Biochemist: The target is the ArnR1-like winged helix-turn-helix domain-containing protein from Geoglobus acetivorans.
Target sequence: MKKRSELEIMISILEIARDEVLKTRIVYGSNLNFKIATRYIDRLSEMELIMKYRKEGKTYYKTTEKGLKFIRKYKEMF
Starting nanobody sequence: DVQLVESGGGLVQPGGSLRLSCAASESISKIYLLAWYRQGPGEQRELVAVIVGERSTAYADSVKGRFTISRDNAKNMVYLLMSNLRPEDTAVYYCNRFEGEPWGQGTQVTVSS

Folding the sequences together gives this model.
Amino acid sequence: MKKRSELEIMISILEIARDEVLKTRIVYGSNLNFKIATRYIDRLSEMELIMKYRKEGKTYYKTTEKGLKFIRKYKEMF
Amino acid sequence: DVQLVESGGGLVQPGGSLRLSCAASESISKIYLLAWYRQGPGEQRELVAVIVGERSTAYADSVKGRFTISRDNAKNMVYLLMSNLRPEDTAVYYCNRFEGEPWGQGTQVTVSS
């Protein structure tokens, strides 16, 4: 029985947020619950891999340039 | 910022083993991700092994099953245990908290008969 590693989850979130998204998109797209997804997003933000900002009254998330580099380096491992 | 100093490199024969060490200037217990990279002559620095949290690890396919990353938060150390070394593992190895500036000087590993 195989579950996703923390690194695989981080990459999944960054991939989903390549284009600007709402949090619910991340939660459903990464197959997490809101509490767990929030914890990952907060860590990715602390690492400067994802950013959040308000736009037209909503909070959006988008993978940063450093986050795109993170995805690339991860994929190059395989 | 945290300084990470690599050591333990050297000249080793194919099939040999080596343990690299990375000493941190301050506590690593709050650093979520730590990694080893390597850079061969004329190549870009590549990610070799990652440890996330205390025990979640990932490895490049080229080293999977031969290399083991670990961390010792009490000693502020990160390790890379390398076994069954091959000539293509020859590189300068770097320890980093994922693309963090500045990079250390690295430690040279040379695998040659």
């Amino acid at each position: 029985m195989k579950k996703r590693s923390e690194l695989e989850i981080m990459i999944s979130i960054l991939e989903i947020a390549r284009d600007e998204v709402l949090k619910t998109r991340i939660v459903y797209g990464s197959n997490l619950n809101f509490k767990i997804a929030t914890r990952y997003i907060d860590r990715l933000s602390e690492m400067e891999l994802i950013m959040k900002y308000r736009k037209e009254g909503k909070t959006y998330y988008k993978t940063t340039e450093k986050g795109l580099k993170f995805i690339r380096k991860y994929k190059e491992m395989f | 910022d945290v300084q990470l100093v690599e050591s333990g490199g050297g000249l080793v024969q194919p099939g040999g083993s080596l343990r690299l060490s990375c000493a941190a200037s301050e506590s690593i217990s709050k650093i979520y991700l730590l990694a080893w990279y390597r850079q061969g002559p004329g190549e870009q620095r590549e990610l070799v092994a990652v440890i996330v949290g205390e025990r979640s690890t990932a490895y490049a396919d080229s080293v999977k099953g031969r290399f083991t990353i670990s961390r010792d938060n009490a000693k502020n150390m990160v390790y890379l245990l390398m076994s069954n070394l091959r000539p293509e593992d020859t590189a300068v190895y770097y320890c980093n908290r994922f693309e963090g500036e500045p990079w250390g000087q690295g430690t040279q590993v040379t695998v040659s008969s």
Every structure and outcome we discuss is computed, not measured, so experiments might tell a different story. The first round pairs Y32W in CDR1 with Y59L in CDR2, numbering straight along the chain. Would these mutations likely compromise the binder's hold on the target?

Structural biologist: Unlikely; the hold is predicted to tighten, and both mutations carry forward. Tyr32 hydrogen-bonds to the target's Glu6 and Arg43 and packs against Met10 and Arg43. Trp32 keeps the Glu6 bond, loses the one to Arg43, and spreads its packing to Tyr40, Leu44 and Met47. The larger aromatic surface probably suits this mixed patch. Residue 59 only grazes the target's Met77 and Phe78 before and after, though the pair was not tested separately.

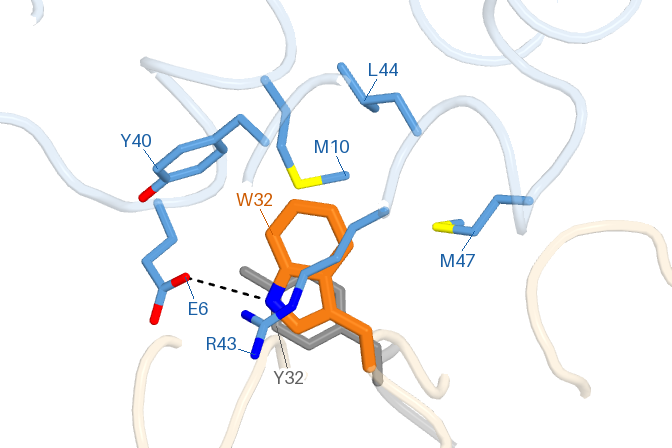
Y32W in close-up, old side chain in gray and new one in orange, with the target's Glu6, Met10, Tyr40, Arg43, Leu44 and Met47 in blue. In every panel, a dashed line is a polar contact in that particular model; some don't hold up in repeat predictions, and the text doesn't count them.

Biochemist: Next come L33I in CDR1 and S56A and L59K in CDR2. Should this variant be considered a downgrade from the running best?

Structural biologist: Yes, a predicted downgrade, so none of the three is kept. Leu33 packs on the target's Met47 and Phe70; Ile33 holds Phe70 but trades Met47 for Leu49. Ser56 packs on Glu6, while Ala56 makes only light contact there. Lys59 still just brushes Met77 and Phe78. Trp32 also loses its hydrogen bond to Glu6 and its packing on Met10 and Tyr40. The three mutations came together, so the blame can't be divided.

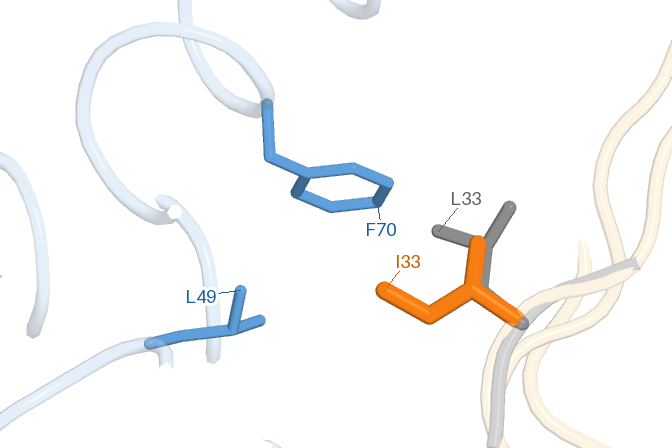
L33I in close-up, the old binder laid onto the new pose, with the target's Leu49 and Phe70.

Biochemist: Now two arginines: L33R in CDR1 and E99R in CDR3. Does this variant retain less affinity for the target than the running best?

Structural biologist: Yes, far less by prediction, and neither is kept. Leu33 sits against Met47 and Phe70, and Glu99 forms a salt bridge with the target's Lys69. For the double mutant, the model finds no placement it can trust, so there are no new contacts to read. A likely reason is charge: one arginine replaces a nonpolar side chain at a greasy spot, and the other puts positive against positive.

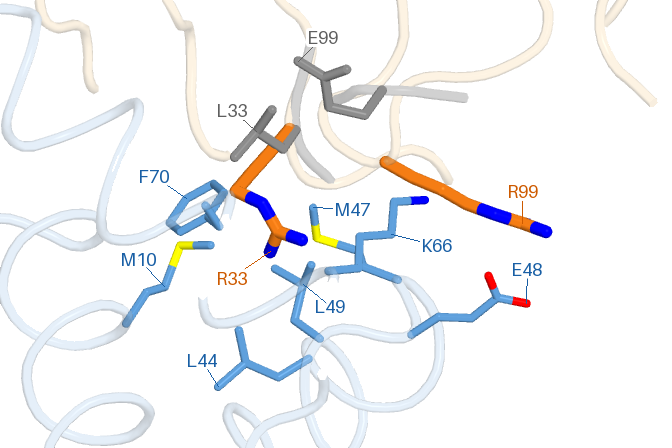
L33R and E99R in close-up, the variant laid onto the earlier design's pose, with the target's Met10, Leu44, Met47, Glu48, Leu49, Lys66 and Phe70.

Biochemist: In what direction, if any, would W32D in CDR1 plus S56K in CDR2 move binding to the target?

Structural biologist: Downward, and by a wide margin in the predictions; the running best stands. Trp32 covers Met10, Tyr40, Arg43, Leu44 and Met47 and hydrogen-bonds to Glu6, and Ser56 packs on Glu6. No reliable pose emerges for the variant. Aspartate is small and negative, so it probably can't replace that aromatic surface, and it would bring like charge towards Glu6. Lys56's share is unknown.

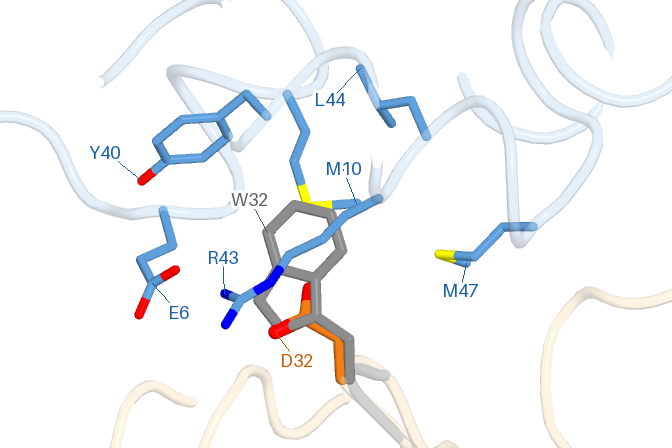
W32D in close-up, the variant laid onto the earlier design's pose, with the target's Glu6, Met10, Tyr40, Arg43, Leu44 and Met47.

Biochemist: V50I, in CDR2, comes alone. Is this variant expected to keep, gain or lose binding to the target?

Structural biologist: It is likely to gain binding, according to the model, and Ile50 joins the running best. Both Val50 and Ile50 pack on the target's Leu7 and Met77. Elsewhere, Phe98 gains contact with Lys69, while the backbone of the binder's Arg45 loses a hydrogen bond to Lys73. The plausible reason is size: isoleucine offers slightly more nonpolar surface to the same nonpolar neighbors.

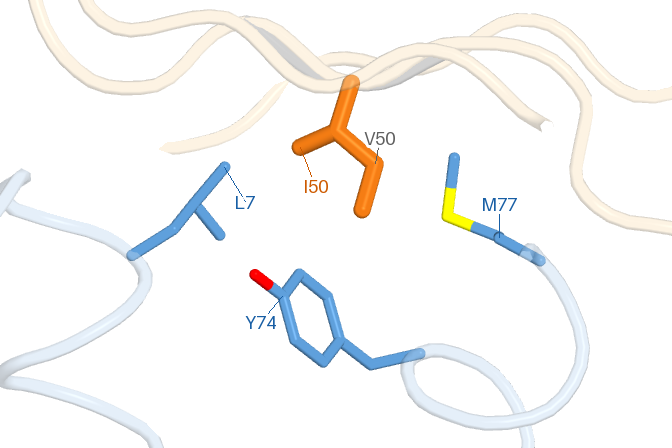
V50I in close-up, with the target's Leu7, Tyr74 and Met77.

Biochemist: Could you say whether F98Y with E99L, both in CDR3, is a favourable change for binding the target?

Structural biologist: No, strongly unfavourable in the predictions, and neither is carried forward. Phe98 packs on Leu49, Lys66, Lys69, Phe70 and Lys73; Tyr98 is left with Met47 and Lys66. Leu99 still packs on Lys69 and adds Lys66 and Phe70, but the salt bridge from Glu99 to Lys69 is gone. Losing a negative charge beside several lysines probably hurts, though the pair can't be untangled.

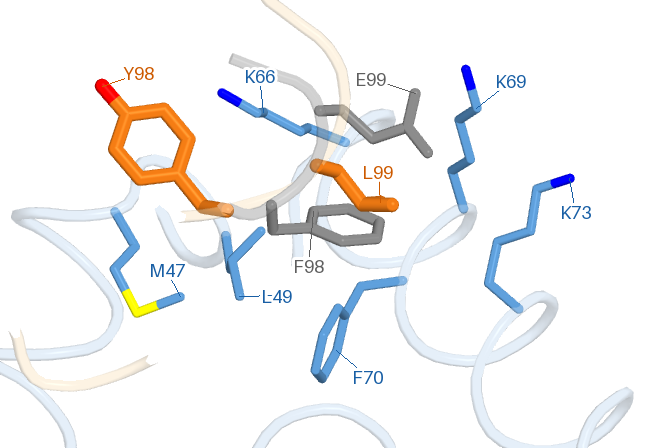
F98Y and E99L in close-up, with the target's Met47, Leu49, Lys66, Lys69, Phe70 and Lys73.

Biochemist: Back to CDR1, with W32N on its own. Would it likely weaken the binder's hold?

Structural biologist: Yes, a weaker hold is predicted, and Trp32 stays. Asn32 hydrogen-bonds to the target's Arg43 and packs on Arg43 and Met47, but loses Trp32's bond to Glu6 and its contacts with Met10, Tyr40 and Leu44. Because this is a single mutation, the drop belongs to position 32. A small polar side chain probably can't make up for the lost aromatic surface.

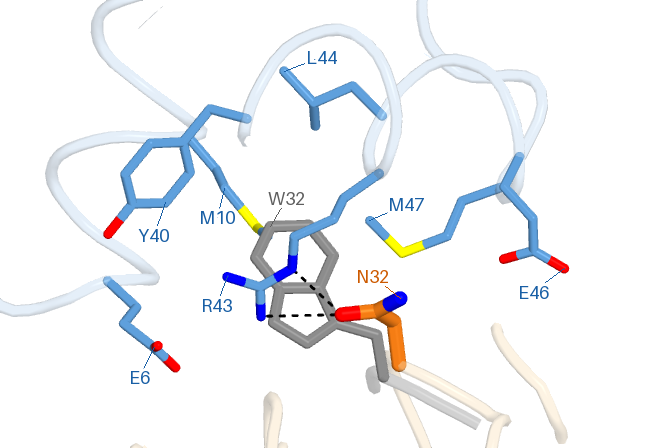
W32N in close-up, with the target's Glu6, Met10, Tyr40, Arg43, Leu44, Glu46 and Met47.

Biochemist: We would like to know whether the S56H variant, changed in CDR2, should be considered a downgrade from the running best.

Structural biologist: Yes, a severe one by prediction, so Ser56 remains. The contacts don't explain it. Ser56's side chain hydrogen-bonds to the backbone of the target's Glu6 and packs on that residue; His56 also bonds to and packs on Glu6. Arg45's backbone even regains its bond to Lys73. Histidine's greater bulk may be poorly tolerated here, but that is only a guess.

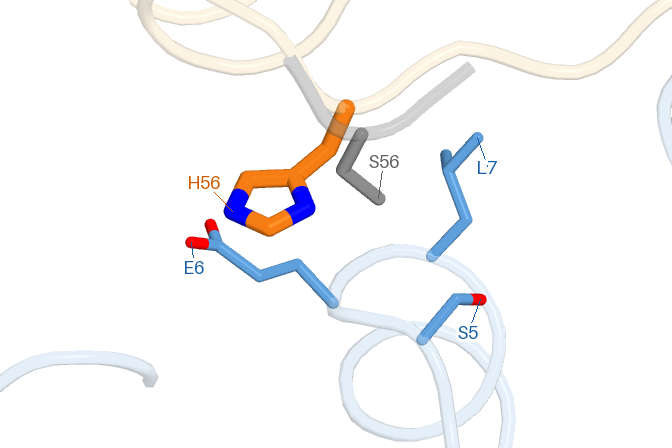
S56H in close-up, with the target's Ser5, Glu6 and Leu7.

Biochemist: F98N is next, in CDR3. Does this variant retain less affinity for the target than the running best?

Structural biologist: Yes, it is predicted to retain less, and Phe98 is kept. Phenylalanine's broad contact with Leu49, Lys66, Lys69, Phe70 and Lys73 shrinks to a light touch on Met47 and Lys66. Leu33 does gain Met10, and Arg45's backbone bonds to Lys73, but the balance is still negative. Asparagine's polar side chain probably suits the nonpolar part of this site poorly.

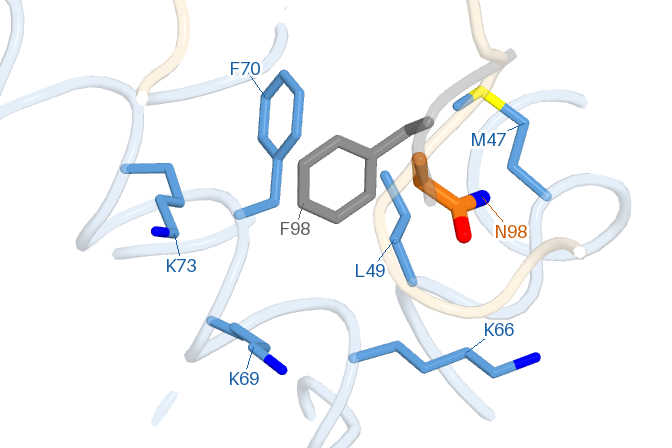
F98N in close-up, with the target's Met47, Leu49, Lys66, Lys69, Phe70 and Lys73.

Biochemist: Three mutations now: G53R and L59Y in CDR2, and F98A in CDR3. In what direction would they move binding?

Structural biologist: Upward, the model says, and all three carry forward. Gly53 has no lasting contact with the target, whereas Arg53 forms a salt bridge with Glu6, a sensible pairing of opposite charges. Tyr59 still only skims Met77 and Phe78. Ala98 keeps Leu49 and Phe70 but gives up the three lysines. Trp32 shifts too, gaining Arg39 while losing Met10, Leu44 and its bond to Glu6. No single mutation can claim the gain.

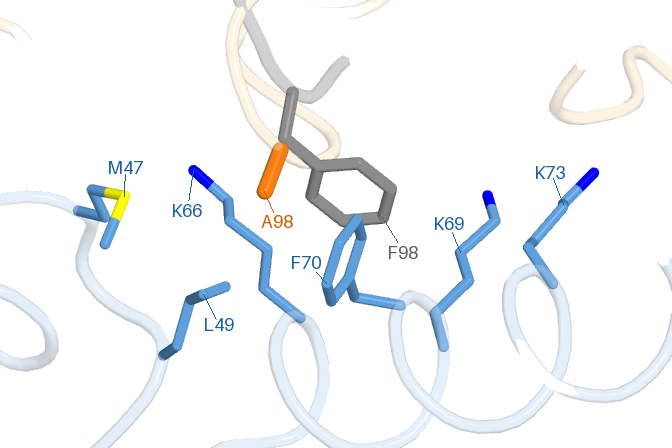
F98A in close-up, with the target's Met47, Leu49, Lys66, Lys69, Phe70 and Lys73.

Biochemist: Is the variant with W32L in CDR1 and R53G in CDR2 expected to keep, gain or lose binding to the target?

Structural biologist: It is likely to lose a great deal of binding in the predictions, so neither is adopted. Trp32 packs on Arg39, Tyr40 and Arg43, and Arg53 holds its salt bridge with Glu6. With both replaced, the model can't place the binder with confidence. Leucine is nonpolar but lacks the aromatic ring, and glycine has no charge to offer Glu6. Either loss could matter.

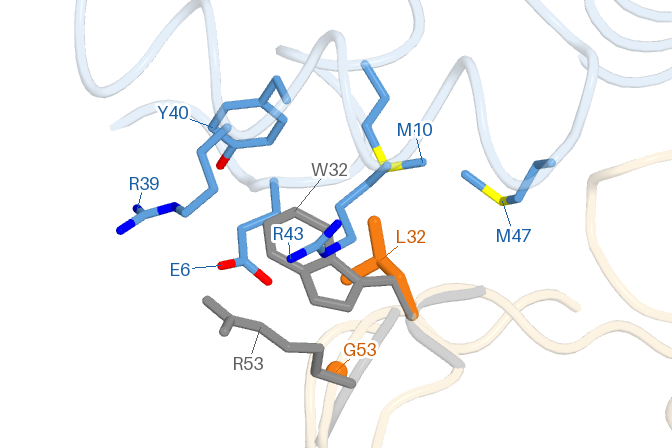
W32L and R53G in close-up, the variant laid onto the earlier design's pose, with the target's Glu6, Met10, Arg39, Tyr40, Arg43 and Met47.

Biochemist: And R55N, also in CDR2: is it a favourable change for binding the target?

Structural biologist: Neutral, as far as the model can tell, and the running best keeps Arg55. That arginine only skims the target's Glu6, and Asn55 has no lasting contact at all. With so little contact to lose, a flat result makes sense.

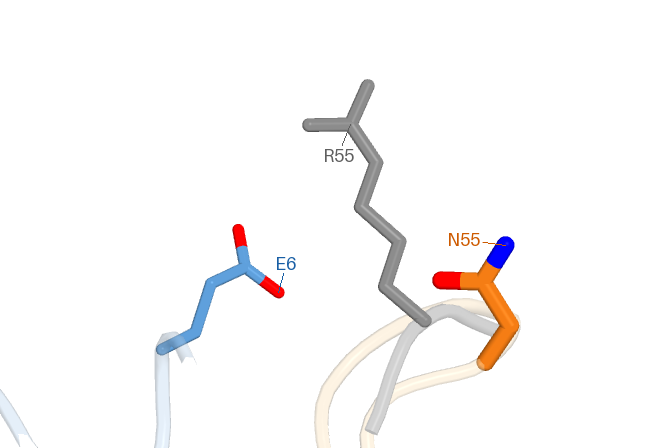
R55N in close-up, with the target's Glu6.

Biochemist: The next round combines W32L in CDR1 with I50V and T57G in CDR2. Would that likely compromise the hold on the target?

Structural biologist: Yes, badly, in the model's view, and all three are dropped. Trp32 covers Arg39, Tyr40 and Arg43, while Ile50 now packs on Leu7, Phe70, Tyr74 and Met77. Thr57 has no steady contact with the target. Again no dependable pose appears. Two contacting side chains lose nonpolar surface at once, which probably contributes, but the shares can't be separated.

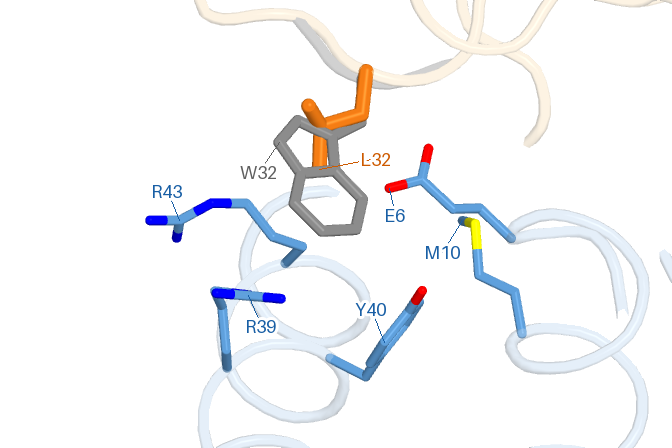
W32L in close-up, the variant laid onto the earlier design's pose, with the target's Glu6, Met10, Arg39, Tyr40 and Arg43.

Biochemist: V52N, R53W and S56Q all fall in CDR2. Is this variant a downgrade from the running best?

Structural biologist: Yes, a steep predicted downgrade, and none is kept. Val52 packs on the target's Leu7 and Met10, Arg53 pairs with Glu6, and Ser56 lightly touches Ser5, Glu6 and Leu7. The variant yields no pose worth interpreting. Asparagine brings polarity to a nonpolar contact, and tryptophan removes the charge facing Glu6; either could be at fault.

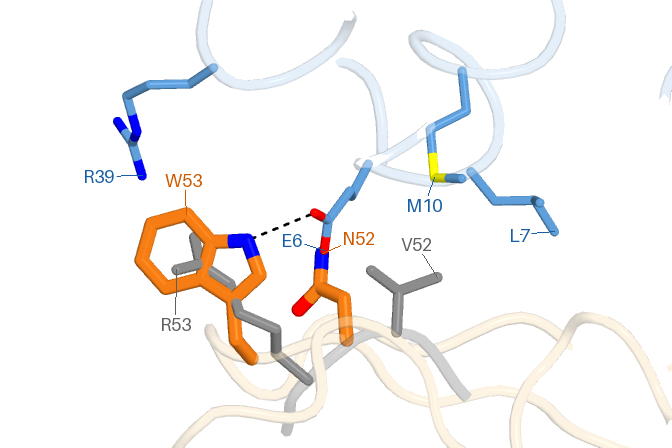
V52N and R53W in close-up, with the target's Glu6, Leu7, Met10 and Arg39.

Biochemist: L33M, in CDR1, is a single mutation. Does the variant hold less affinity for the target than the running best?

Structural biologist: Yes, less is predicted, so Leu33 stays. The contacts don't show why. Met33 keeps Leu33's packing on Met10 and Phe70 and adds Met47, and Glu99 gains a salt bridge with Lys73. More contacts on the list don't guarantee a better prediction.

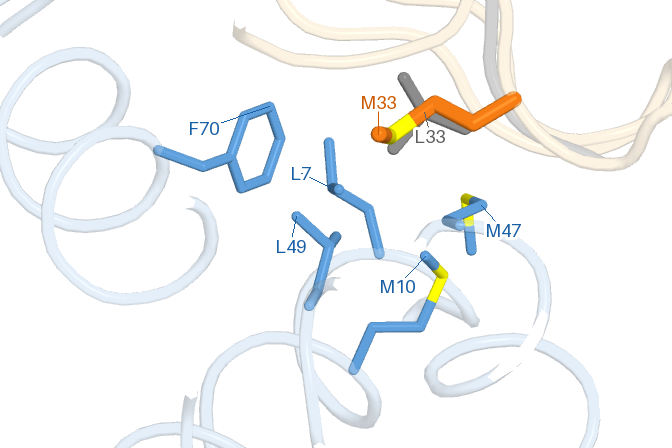
L33M in close-up, with the target's Leu7, Met10, Met47, Leu49 and Phe70.

Biochemist: Which way would W32E in CDR1 and E99D in CDR3 move binding?

Structural biologist: Sharply downward in the predictions, and both are set aside. Glu32 forms a salt bridge with the target's Arg43 but loses Trp32's packing on Arg39 and Tyr40. Asp99 only grazes Lys66, Lys69 and Lys73, where Glu99 packs on Lys66, Lys69 and Phe70. Leu33 and Val52 also lose Met10. One new charge pair apparently doesn't repay the lost packing, though two mutations share the result.

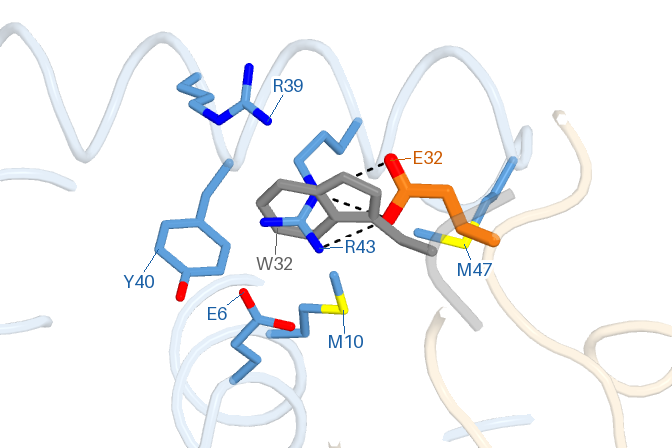
W32E in close-up, with the target's Glu6, Met10, Arg39, Tyr40, Arg43 and Met47.

Biochemist: Now W32P in CDR1, R53G in CDR2 and A98F in CDR3. Is this variant expected to keep, gain or lose binding?

Structural biologist: It is expected to lose much of it, and the running best is unchanged. Pro32 packs on Arg43 and Met47 but not Arg39 or Tyr40, and Gly53 drops the salt bridge with Glu6. Phe98 keeps Leu49 and Phe70 and adds Lys66 and Lys73. That extra CDR3 contact evidently doesn't offset the rest, plausibly because the aromatic ring at 32 and the charge at 53 are both gone.

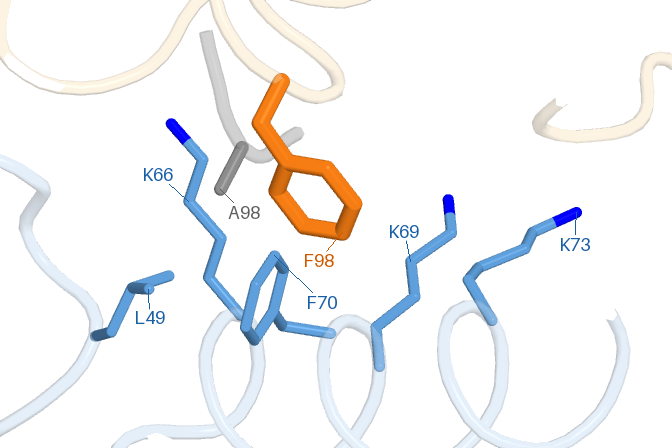
A98F in close-up, with the target's Leu49, Lys66, Lys69, Phe70 and Lys73.

Biochemist: Which design is the overall best, then?

Structural biologist: The one that emerged from the G53R, L59Y and F98A round. It differs from the start by Y32W, V50I, G53R and F98A, with Tyr59 back in place, and is predicted to bind far better than the start.
Best design sequence: DVQLVESGGGLVQPGGSLRLSCAASESISKIWLLAWYRQGPGEQRELVAIIVRERSTAYADSVKGRFTISRDNAKNMVYLLMSNLRPEDTAVYYCNRAEGEPWGQGTQVTVSS

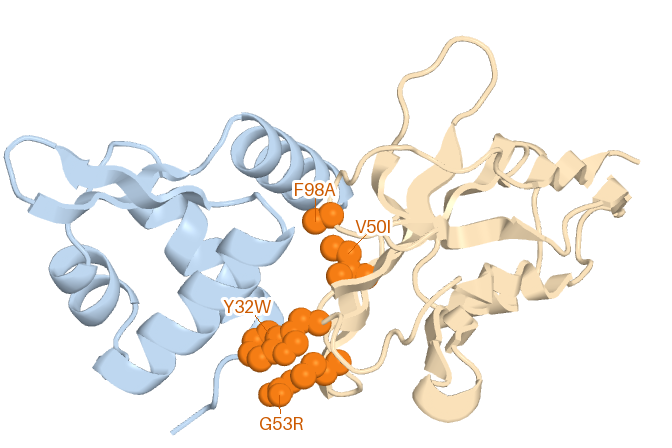
The whole complex, target in pale blue and binder in pale orange, with the side chains that differ from the start as orange spheres.

Biochemist: What does this target want from a binder?

Structural biologist: The predictions favor a large aromatic at position 32, lying over the target's Arg39, Tyr40 and Arg43. Asparagine alone weakens binding there, and aspartate, glutamate, leucine and proline all appear in losing combinations. Position 33 favors leucine: methionine alone does worse, and isoleucine and arginine fail in company.

Position 50 wants a bulky nonpolar side chain against Leu7, Phe70, Tyr74 and Met77, with isoleucine better than valine when tested alone. Val52 adds nonpolar contact with Leu7 and Met10. An arginine at 53 looks useful for pairing with Glu6, but it was never tested alone. Position 56 favors small serine; histidine alone is very costly.

In CDR3, alanine at 98 works within the best combination, while asparagine alone hurts the earlier design; whether alanine beats phenylalanine by itself is open. Glutamate at 99 suits the lysine-rich surface, and arginine, leucine and aspartate all appear in losing combinations. Positions 55 and 59 touch the target only lightly; R55N changes nothing, and 59 was never isolated.

So the model's advice is to keep the nonpolar core nonpolar, put positive charge near Glu6 and negative charge near the lysines, and avoid trading the aromatic at 32 for a small or charged side chain, even one that gains a new polar contact.